The target is an RNA polymerase sigma-70 region 2 domain-containing protein from an unclassified Gemmatimonadota bacterium, and the sequence may be just one domain of it.

Target sequence: MIERLVQHDSTALVELERRHRGSLYAQAYGILMDSNLAERVVRDVFAQLWYAAARFVGSSTPLRSLRAMATELARAELALRDVRMPRR

The site is a helical surface that mixes charged and hydrophobic side chains. The binder is a 116-residue nanobody.

Starting design: EVQLVESGGGLVQAGGSLRLSCAASGSLLNVLVVGWYRQAPGKQRVVVASILTSGRTGYSNSVKGRFTISRDNAKNTVYLQMNSLKPEDTAVYYCWLRLFGGGDYWGQGTQVTVSS

Here is the predicted structure of the unmutated complex.
């Protein structure tokens, strides 16, 4: 599947998104507790996958790699909200 | 491995503006988050502004409404536009980024001095 993305096969991206979007949303929502930010994280996962597919060649299953990205993006969104708090 | 080079610091009067630049040695497309920190004399380094790969931004309350972070992926450069500068903004400003999959990288810093 990832190899097809490296070959710029957009049908592979559509299939991965359809297959995994729901579980990625649930994972991002569990971190963010915000539906709009969780949806943004899911979109950003697939955008990053499309533009950087070669980075994932030789990784474990596609789902595990997608979940890692979703977690990183969700935590970055959460940290963005914390930037707005003054530090002592 | 990424190298970051800040520029645009200097001396400016209160109420003035500066634009800081951070040139990255590699593509910003694999960047999870990039931001600006500052360290005033005798203080800890603190976050000023961040921008995510999505383009979403966050600002500390002390700079919100006055500073704007942006990025230009074609130039692999991140900017901090600083308006309405105050003496308390005097600090060394550091560019920082984190890649997907880990890895944090820091610039060497650029001095900003705001005189009254």
């Amino acid at each position: 599947m990832i190899e097809r993305l490296v070959q710029h096969d957009s049908t592979a991206l559509v299939e991965l998104e359809r297959r995994h979007r729901g579980s990625l949303y649930a994972q991002a929502y569990g971190i963010l507790m915000d539906s709009n930010l969780a949806e943004r994280v899911v979109r950003d996962v697939f955008a990053q996958l499309w533009y950087a597919a070669a980075r994932f060649v030789g990784s474990s299953t596609p789902l595990r790699s997608l979940r890692a990205m979703a977690t990183e993006l969700a935590r970055a969104e959460l940290a963005l909200r914390d930037v707005r708090m003054p530090r002592r | 491995e990424v190298q970051l080079v800040e520029s645009g610091g200097g001396l400016v009067q209160a109420g003035g503006s500066l634009r800081l630049s951070c040139a990255a040695s590699g593509s910003l497309l694999n960047v999870l988050v990039v931001g600006w920190y500052r360290q005033a004399p005798g203080k800890q380094r603190v976050v000023v502004a961040s921008i995510l790969t999505s383009g979403r931004t966050g600002y500390s309350n002390s700079v919100k409404g006055r500073f704007t972070i942006s990025r230009d992926n074609a130039k692999n450069t991140v900017y901090l536009q600083m308006n309405s500068l105050k003496p308390e903004d005097t600090a060394v400003y550091y560019c920082w980024l984190r890649l997907f999959g880990g890895g944090d990288y820091w610039g060497q810093g650029t001095q900003v001095t705001v005189s009254s």

Target residues at the site include the charged Arg40, Asp44, Arg55, Glu72 and Glu77, and the nonpolar Ala52, Phe56, Met69, Leu73, Ala76 and Leu80. Numbering runs sequentially along each chain and follows no antibody scheme. None of these binders has been made or tested, so all structures and binding effects are predictions.

## Trial 1

In the binder's CDR2, Thr53 grazes target Gln48 and Leu73. Binder Arg56 forms a salt bridge with target Glu77 but lies near the target's positive Arg40 and Arg84. Would the nanobody bind better or worse after T53S and R56S?

Better, by prediction, and both mutations carry forward. Ser53 hydrogen-bonds to target Asp44, and Ser56 to Arg40 and Glu77. The new bonds and reduced charge repulsion plausibly outweigh the lost salt bridge, though neither mutation can be credited alone.

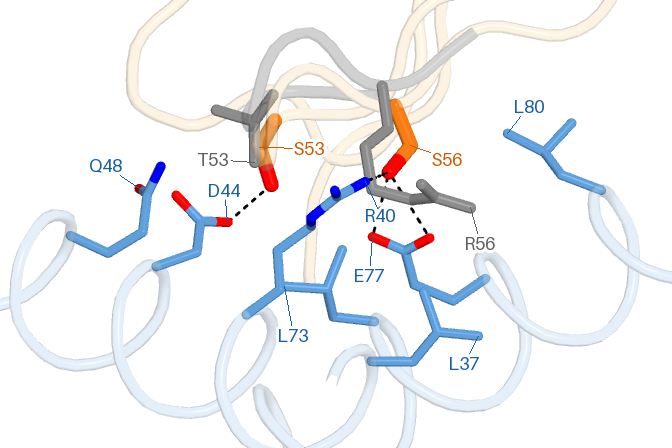
R56S and T53S near target Arg40, Asp44 and Glu77, with old side chains gray, new ones orange and target residues blue. Here and below, any dashes link polar atoms that lie close in one sampled model; a bond that most other predictions lack is treated as absent in the text.

## Trial 2

Binder Ser54 rests against target Arg40, Asp44 and Leu73 and hydrogen-bonds to Glu77, while binder Tyr59 brushes target Met85. Does binding go up, go down or stay flat after S54R and Y59D?

Predicted binding goes far down, and no reliable bound arrangement emerges. Arginine may be crowded and repelled beside Arg40, but Y59D could also be responsible.

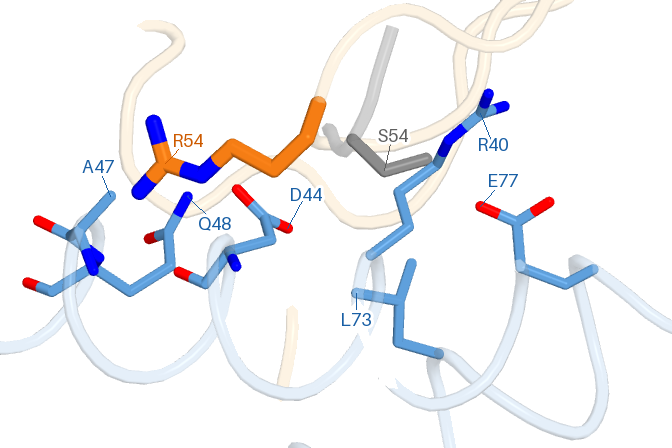
S54R, overlaid on the earlier design's pose, near target Arg40, Asp44 and Glu77.

## Trial 3

Asn30, in the binder's CDR1, lies against target Arg55 and hydrogen-bonds to it. Is the N30L variant a stronger binder than the best design so far?

Yes, it is predicted to be stronger, and N30L is kept. Leu30 nestles against target Ala52, Arg55 and Phe56, and binder Phe100 gains contact with target Leu73. Burying this largely nonpolar patch seems worth losing the asparagine's hydrogen bond and backbone bonds elsewhere.

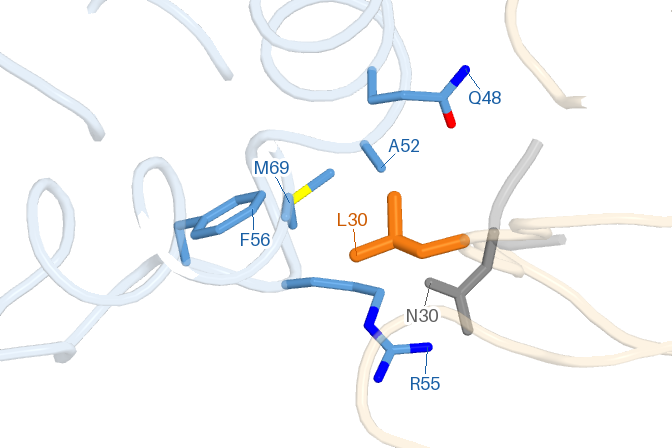
N30L beside target Ala52, Arg55 and Phe56.

## Trial 4

Binder Leu30 covers that patch, while binder Ser54 and Ser56 both hydrogen-bond to target Glu77. What do L30N, S54G and S56R do to target engagement?

The expected result is weaker engagement. Asn30 contacts only target Arg55, Gly54 loses the bond to Glu77, and binder Ser53 loses its bond to target Asp44. Arg56 regains its salt bridge but again sits by target Arg40. Lost packing, lost bonds and repulsion may all contribute.

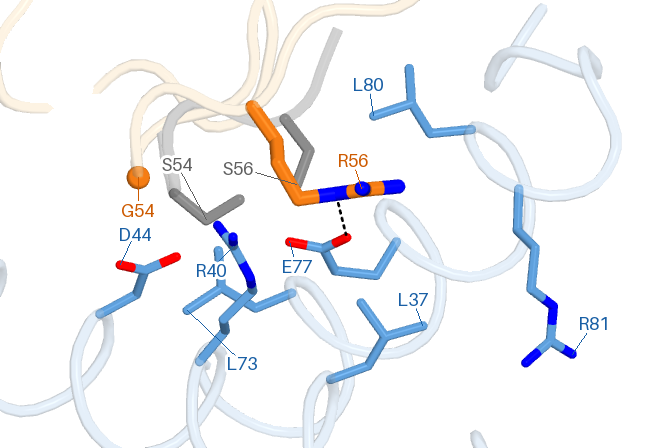
S56R and S54G near target Arg40, Asp44 and Glu77.

## Trial 5

In the binder's CDR3, the Gly101 backbone hydrogen-bonds to target Glu72, and Asp104 has no lasting contact with the target. Would binding be better or worse after G101Y and D104E?

Neither, as modelled binding is similar, and the pair is not kept. Tyr101 retains the backbone bond, leans on target Met69 and hydrogen-bonds to the backbone of target Ser65, while Glu104 stays uninvolved. The added contacts bring no evident benefit.

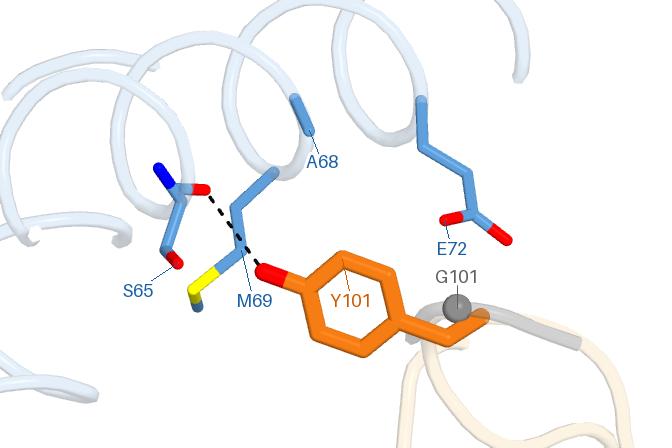
G101Y near target Ser65, Met69 and Glu72.

## Trial 6

Binder Asp104, which has no steady partner on the target, now changes alone. Is binding up, down or flat after D104E?

Flat, in the prediction, so Asp104 stays. Glu104 finds no partner either, and keeping the same charge away from the interface probably matters little. A new contact between binder Lys64 and target Arg84 makes no apparent difference.

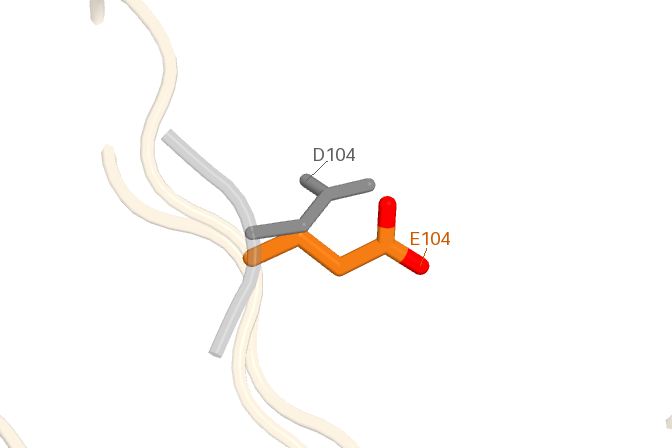
D104E, with no target residue close enough to draw.

## Trial 7

Binder Ser56 hydrogen-bonds to target Arg40 and Glu77, and binder Tyr59 just reaches target Val83. Does the variant with S56L and Y59I bind more strongly than the best design so far?

No, it is predicted to be far weaker, and it cannot be placed on the target with confidence. Leucine lacks serine's hydrogen-bonding hydroxyl, a plausible cost, though the effect of Y59I cannot be separated out.

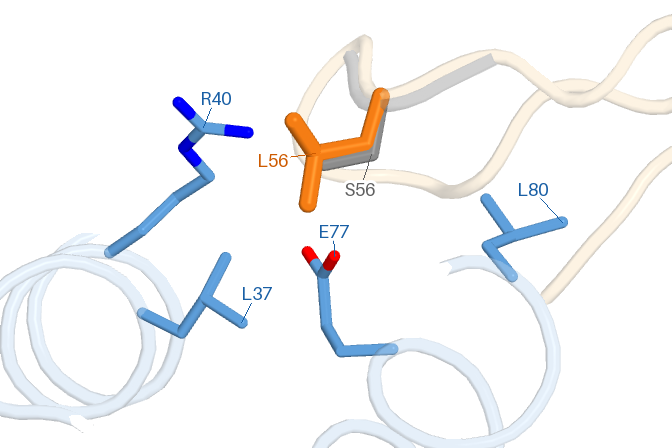
S56L, overlaid on the earlier design's pose, near target Arg40 and Glu77.

## Trial 8

Leu99, in the binder's CDR3, makes no persistent contact with the target. What is the consequence of L99K for engagement?

Probably no change, according to the prediction, and Leu99 stays. Lys99 brings positive charge near target Arg55. Elsewhere, hydrogen bonds to target Gln48 and Asp44 appear while some packing against target Glu72 and Leu73 disappears, so gains and losses may cancel.

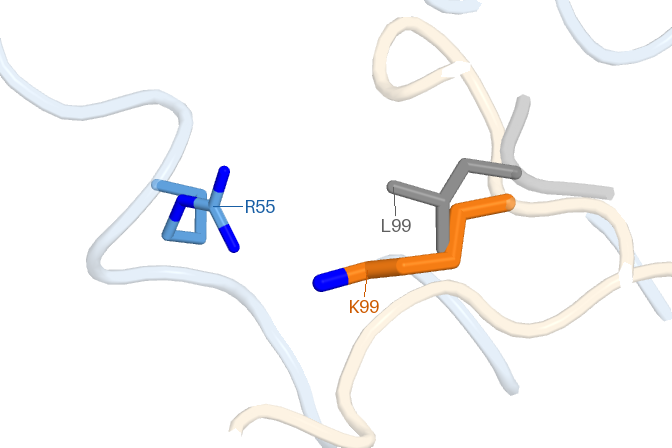
L99K near target Arg55.

## Trial 9

Binder Ser56 links target Arg40 and Glu77, while binder Phe100 lies against target Gln48, Met69, Glu72 and Leu73. Would the nanobody bind better or worse after S56P and F100W?

Much worse, apparently, with no convincing complex predicted. Proline removes the hydroxyl and constrains the backbone, and tryptophan may be too large for the phenylalanine's place. Either could account for the loss.

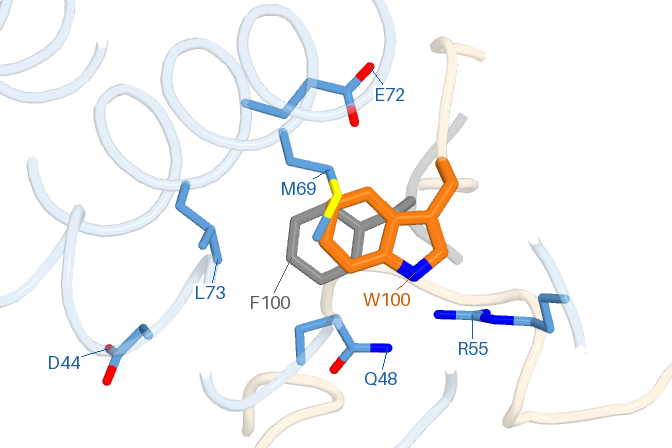
F100W among target Gln48, Met69, Glu72 and Leu73.

## Trial 10

Binder Leu32 contacts target Glu72 and Leu73, and binder Ser56 bonds to target Arg40 and Glu77. Does binding rise, fall or hold level after L32R and S56G?

Computed binding falls steeply, leaving the binder's placement uncertain. Arginine may fit poorly against Leu73 despite the nearby Glu72, and glycine has no side chain to make the serine's bonds. Their separate effects are unknown.

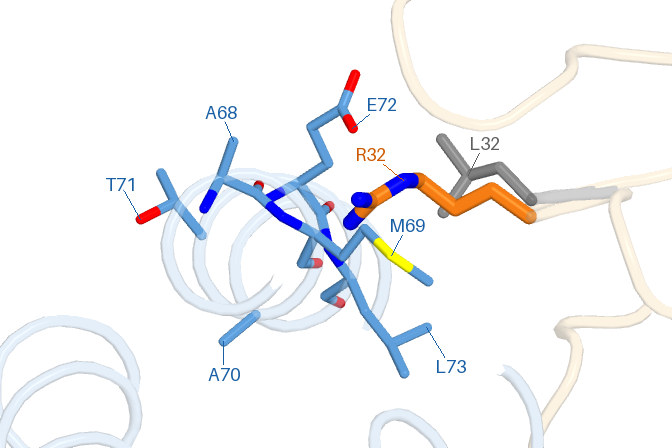
L32R, overlaid on the earlier design's pose, near target Met69, Glu72 and Leu73.

## Trial 11

Binder Ser54 touches target Arg40, Asp44 and Leu73 and bonds to Glu77, whereas binder Leu99 and Asp104 lack steady target contacts. Do S54T, L99K and D104E give a stronger binder than the best design so far?

Yes, stronger by prediction, and all three carry forward. Thr54 keeps the Glu77 hydrogen bond, packs against Asp44, Leu73 and Glu77, and gains a backbone hydrogen bond with Arg40. Lys99 sits near target Arg55, and Glu104 remains uninvolved. L99K and D104E each look neutral alone, which suggests that threonine's extra methyl group improves the fit, although a combined effect remains possible.

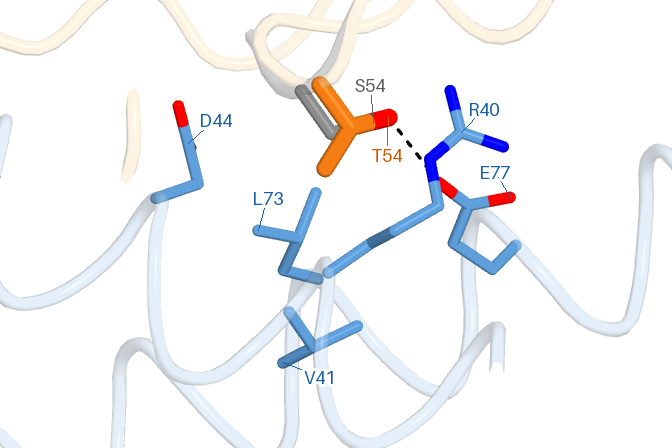
S54T among target Arg40, Asp44, Leu73 and Glu77.

## Trial 12

Val31, in the binder's CDR1, only skims target Gln48. How does V31A affect target engagement?

Much weaker engagement is expected. Ala31 has no stable target contact. Binder Leu29 and Leu30 both lose their packing against target Ala52, and Leu30 also against target Arg55, although Leu29 gains a backbone bond to Gln48. Valine probably supports the loop shape that presents these leucines.

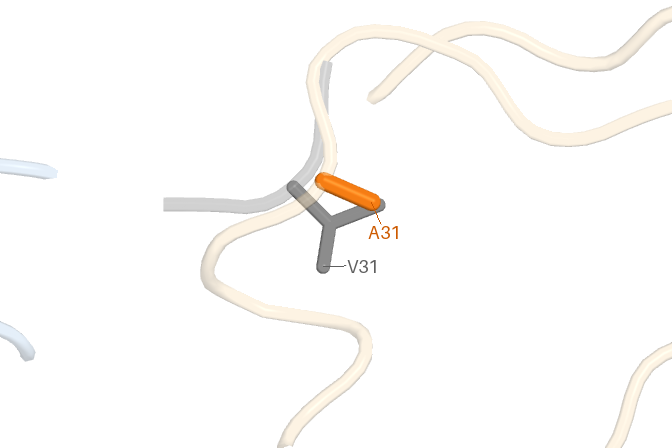
V31A, with no target residue near enough to show.

## Trial 13

Binder Leu29 rests on target Ala52, and binder Thr54 both packs against and bonds to target Glu77. Would binding be better or worse after L29I and T54N?

Far worse, as modelled. Ile29 still touches Ala52, and Asn54 keeps the threonine's contacts except for its packing against Glu77. So small a change in contacts does not explain so large a drop.

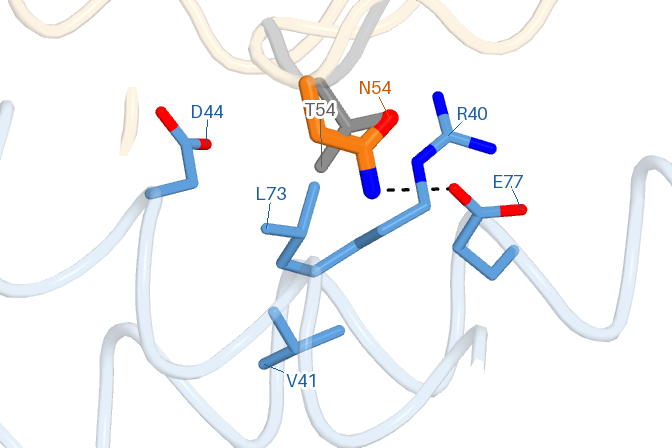
T54N among target Arg40, Asp44, Leu73 and Glu77.

## Trial 14

Binder Ser56 bonds to target Arg40 and Glu77, and binder Gly58 scarcely meets target Leu80. Is binding up, down or flat after S56W and G58W?

Sharply down, the prediction says, with no dependable binding geometry. Two bulky rings may crowd the CDR2 face, and the serine's hydroxyl is lost as well.

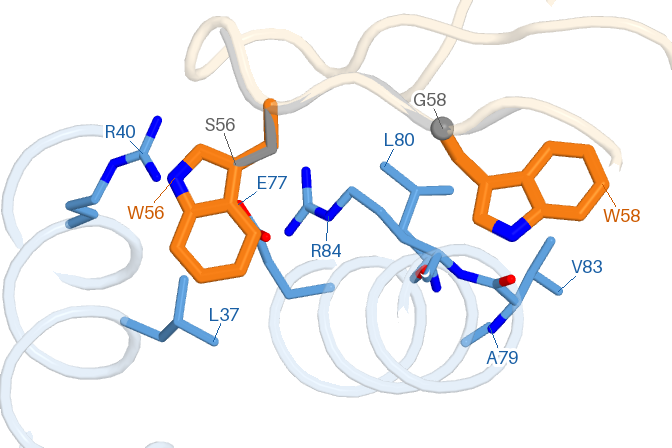
S56W and G58W, overlaid on the earlier design's pose, near target Arg40, Glu77, Leu80 and Val83.

## Trial 15

Binder Leu52 lies across target Ala76, Glu77 and Leu80, while binder Tyr59 lightly touches target Val83. Is the variant with L52P and Y59D a stronger binder than the best design so far?

No, it is computed to be much weaker, and the binder shifts on the target. Pro52 keeps Ala76 and Leu80 but loses Glu77, and Asp59 only grazes Val83. Proline may distort CDR2, but Y59D also appears in the large loss of trial 2, so neither can be singled out.

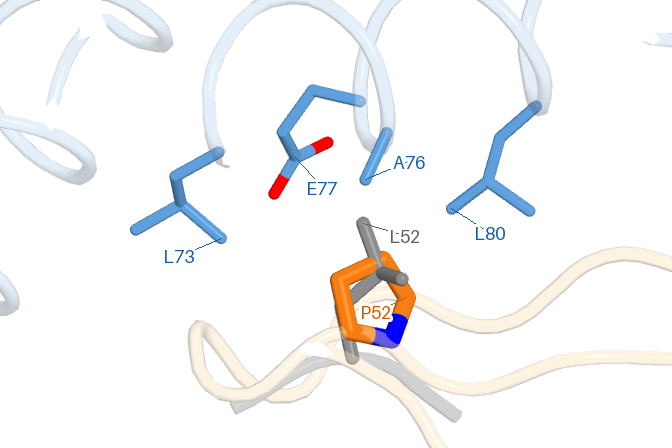
L52P beside target Ala76, Glu77 and Leu80.

## Trial 16

Binder Ser53 hydrogen-bonds to target Asp44, and binder Ser56 to target Arg40 and Glu77, while binder Thr57 brushes target Leu80. What follows for engagement from S53T, S56D and T57V?

Engagement is predicted to be far weaker, with no trustworthy model of the complex. Glu77 may repel Asp56, though the other two mutations could share responsibility.

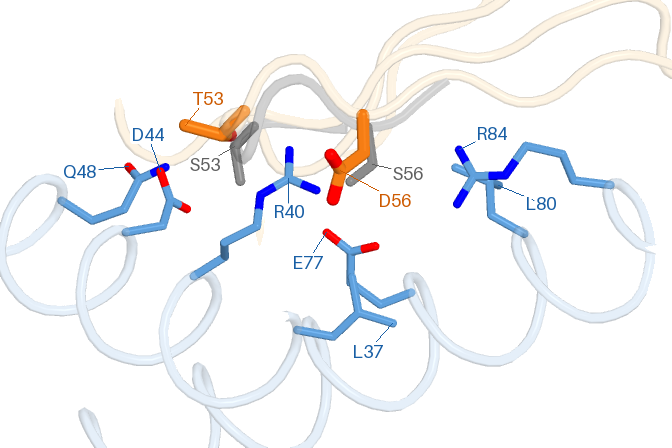
S56D and S53T, overlaid on the earlier design's pose, near target Arg40, Asp44 and Glu77.

## The resulting design

The best design overall comes from trial 11 and is predicted to bind far better than the start. It carries N30L, T53S, S54T, R56S, L99K and D104E.

Final sequence: EVQLVESGGGLVQAGGSLRLSCAASGSLLLVLVVGWYRQAPGKQRVVVASILSTGSTGYSNSVKGRFTISRDNAKNTVYLQMNSLKPEDTAVYYCWLRKFGGGEYWGQGTQVTVSS

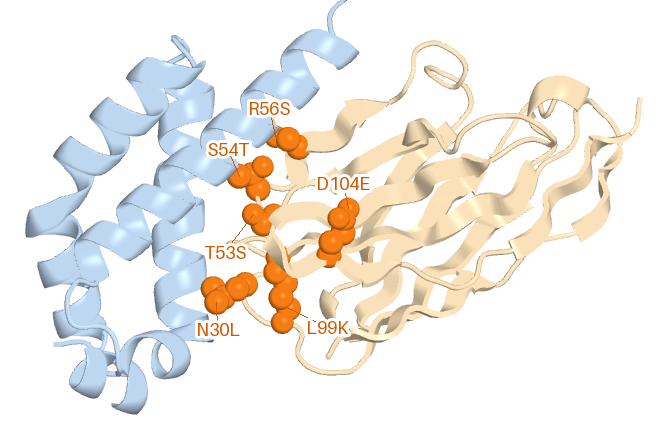
The whole final complex, with the target pale blue, the binder pale orange and side chains that differ from the start as orange spheres.

## What the target wants

The predictions favor small hydroxyl-bearing side chains facing the target's charged cluster of Arg40, Asp44 and Glu77: serine at binder positions 53 and 56, and threonine at 54. A hydroxyl can both donate and accept hydrogen bonds, which probably suits a surface carrying both charges.

They also favor hydrophobic cover elsewhere. Binder Leu30 suits the patch around target Ala52 and Phe56, with binder Val31 apparently supporting it. Binder Leu32, Leu52 and Phe100 cover the target from Met69 to Leu80, although none is varied alone. At the polar contacts, binder Arg98 forms a salt bridge with target Glu72, the binder's Gly101 backbone bonds to the same residue, and binder Ser27 bonds to target Arg55. Binder positions 99, 101 and 104 tolerate the mutations tried.

The predictions argue against trimming binder Val31 to alanine. Less certainly, because these mutations come in combinations, they disfavor replacing the hydroxyl residues at binder positions 54 and 56, putting proline or tryptophan into CDR2, replacing binder Tyr59, and making L29I, L32R or F100W.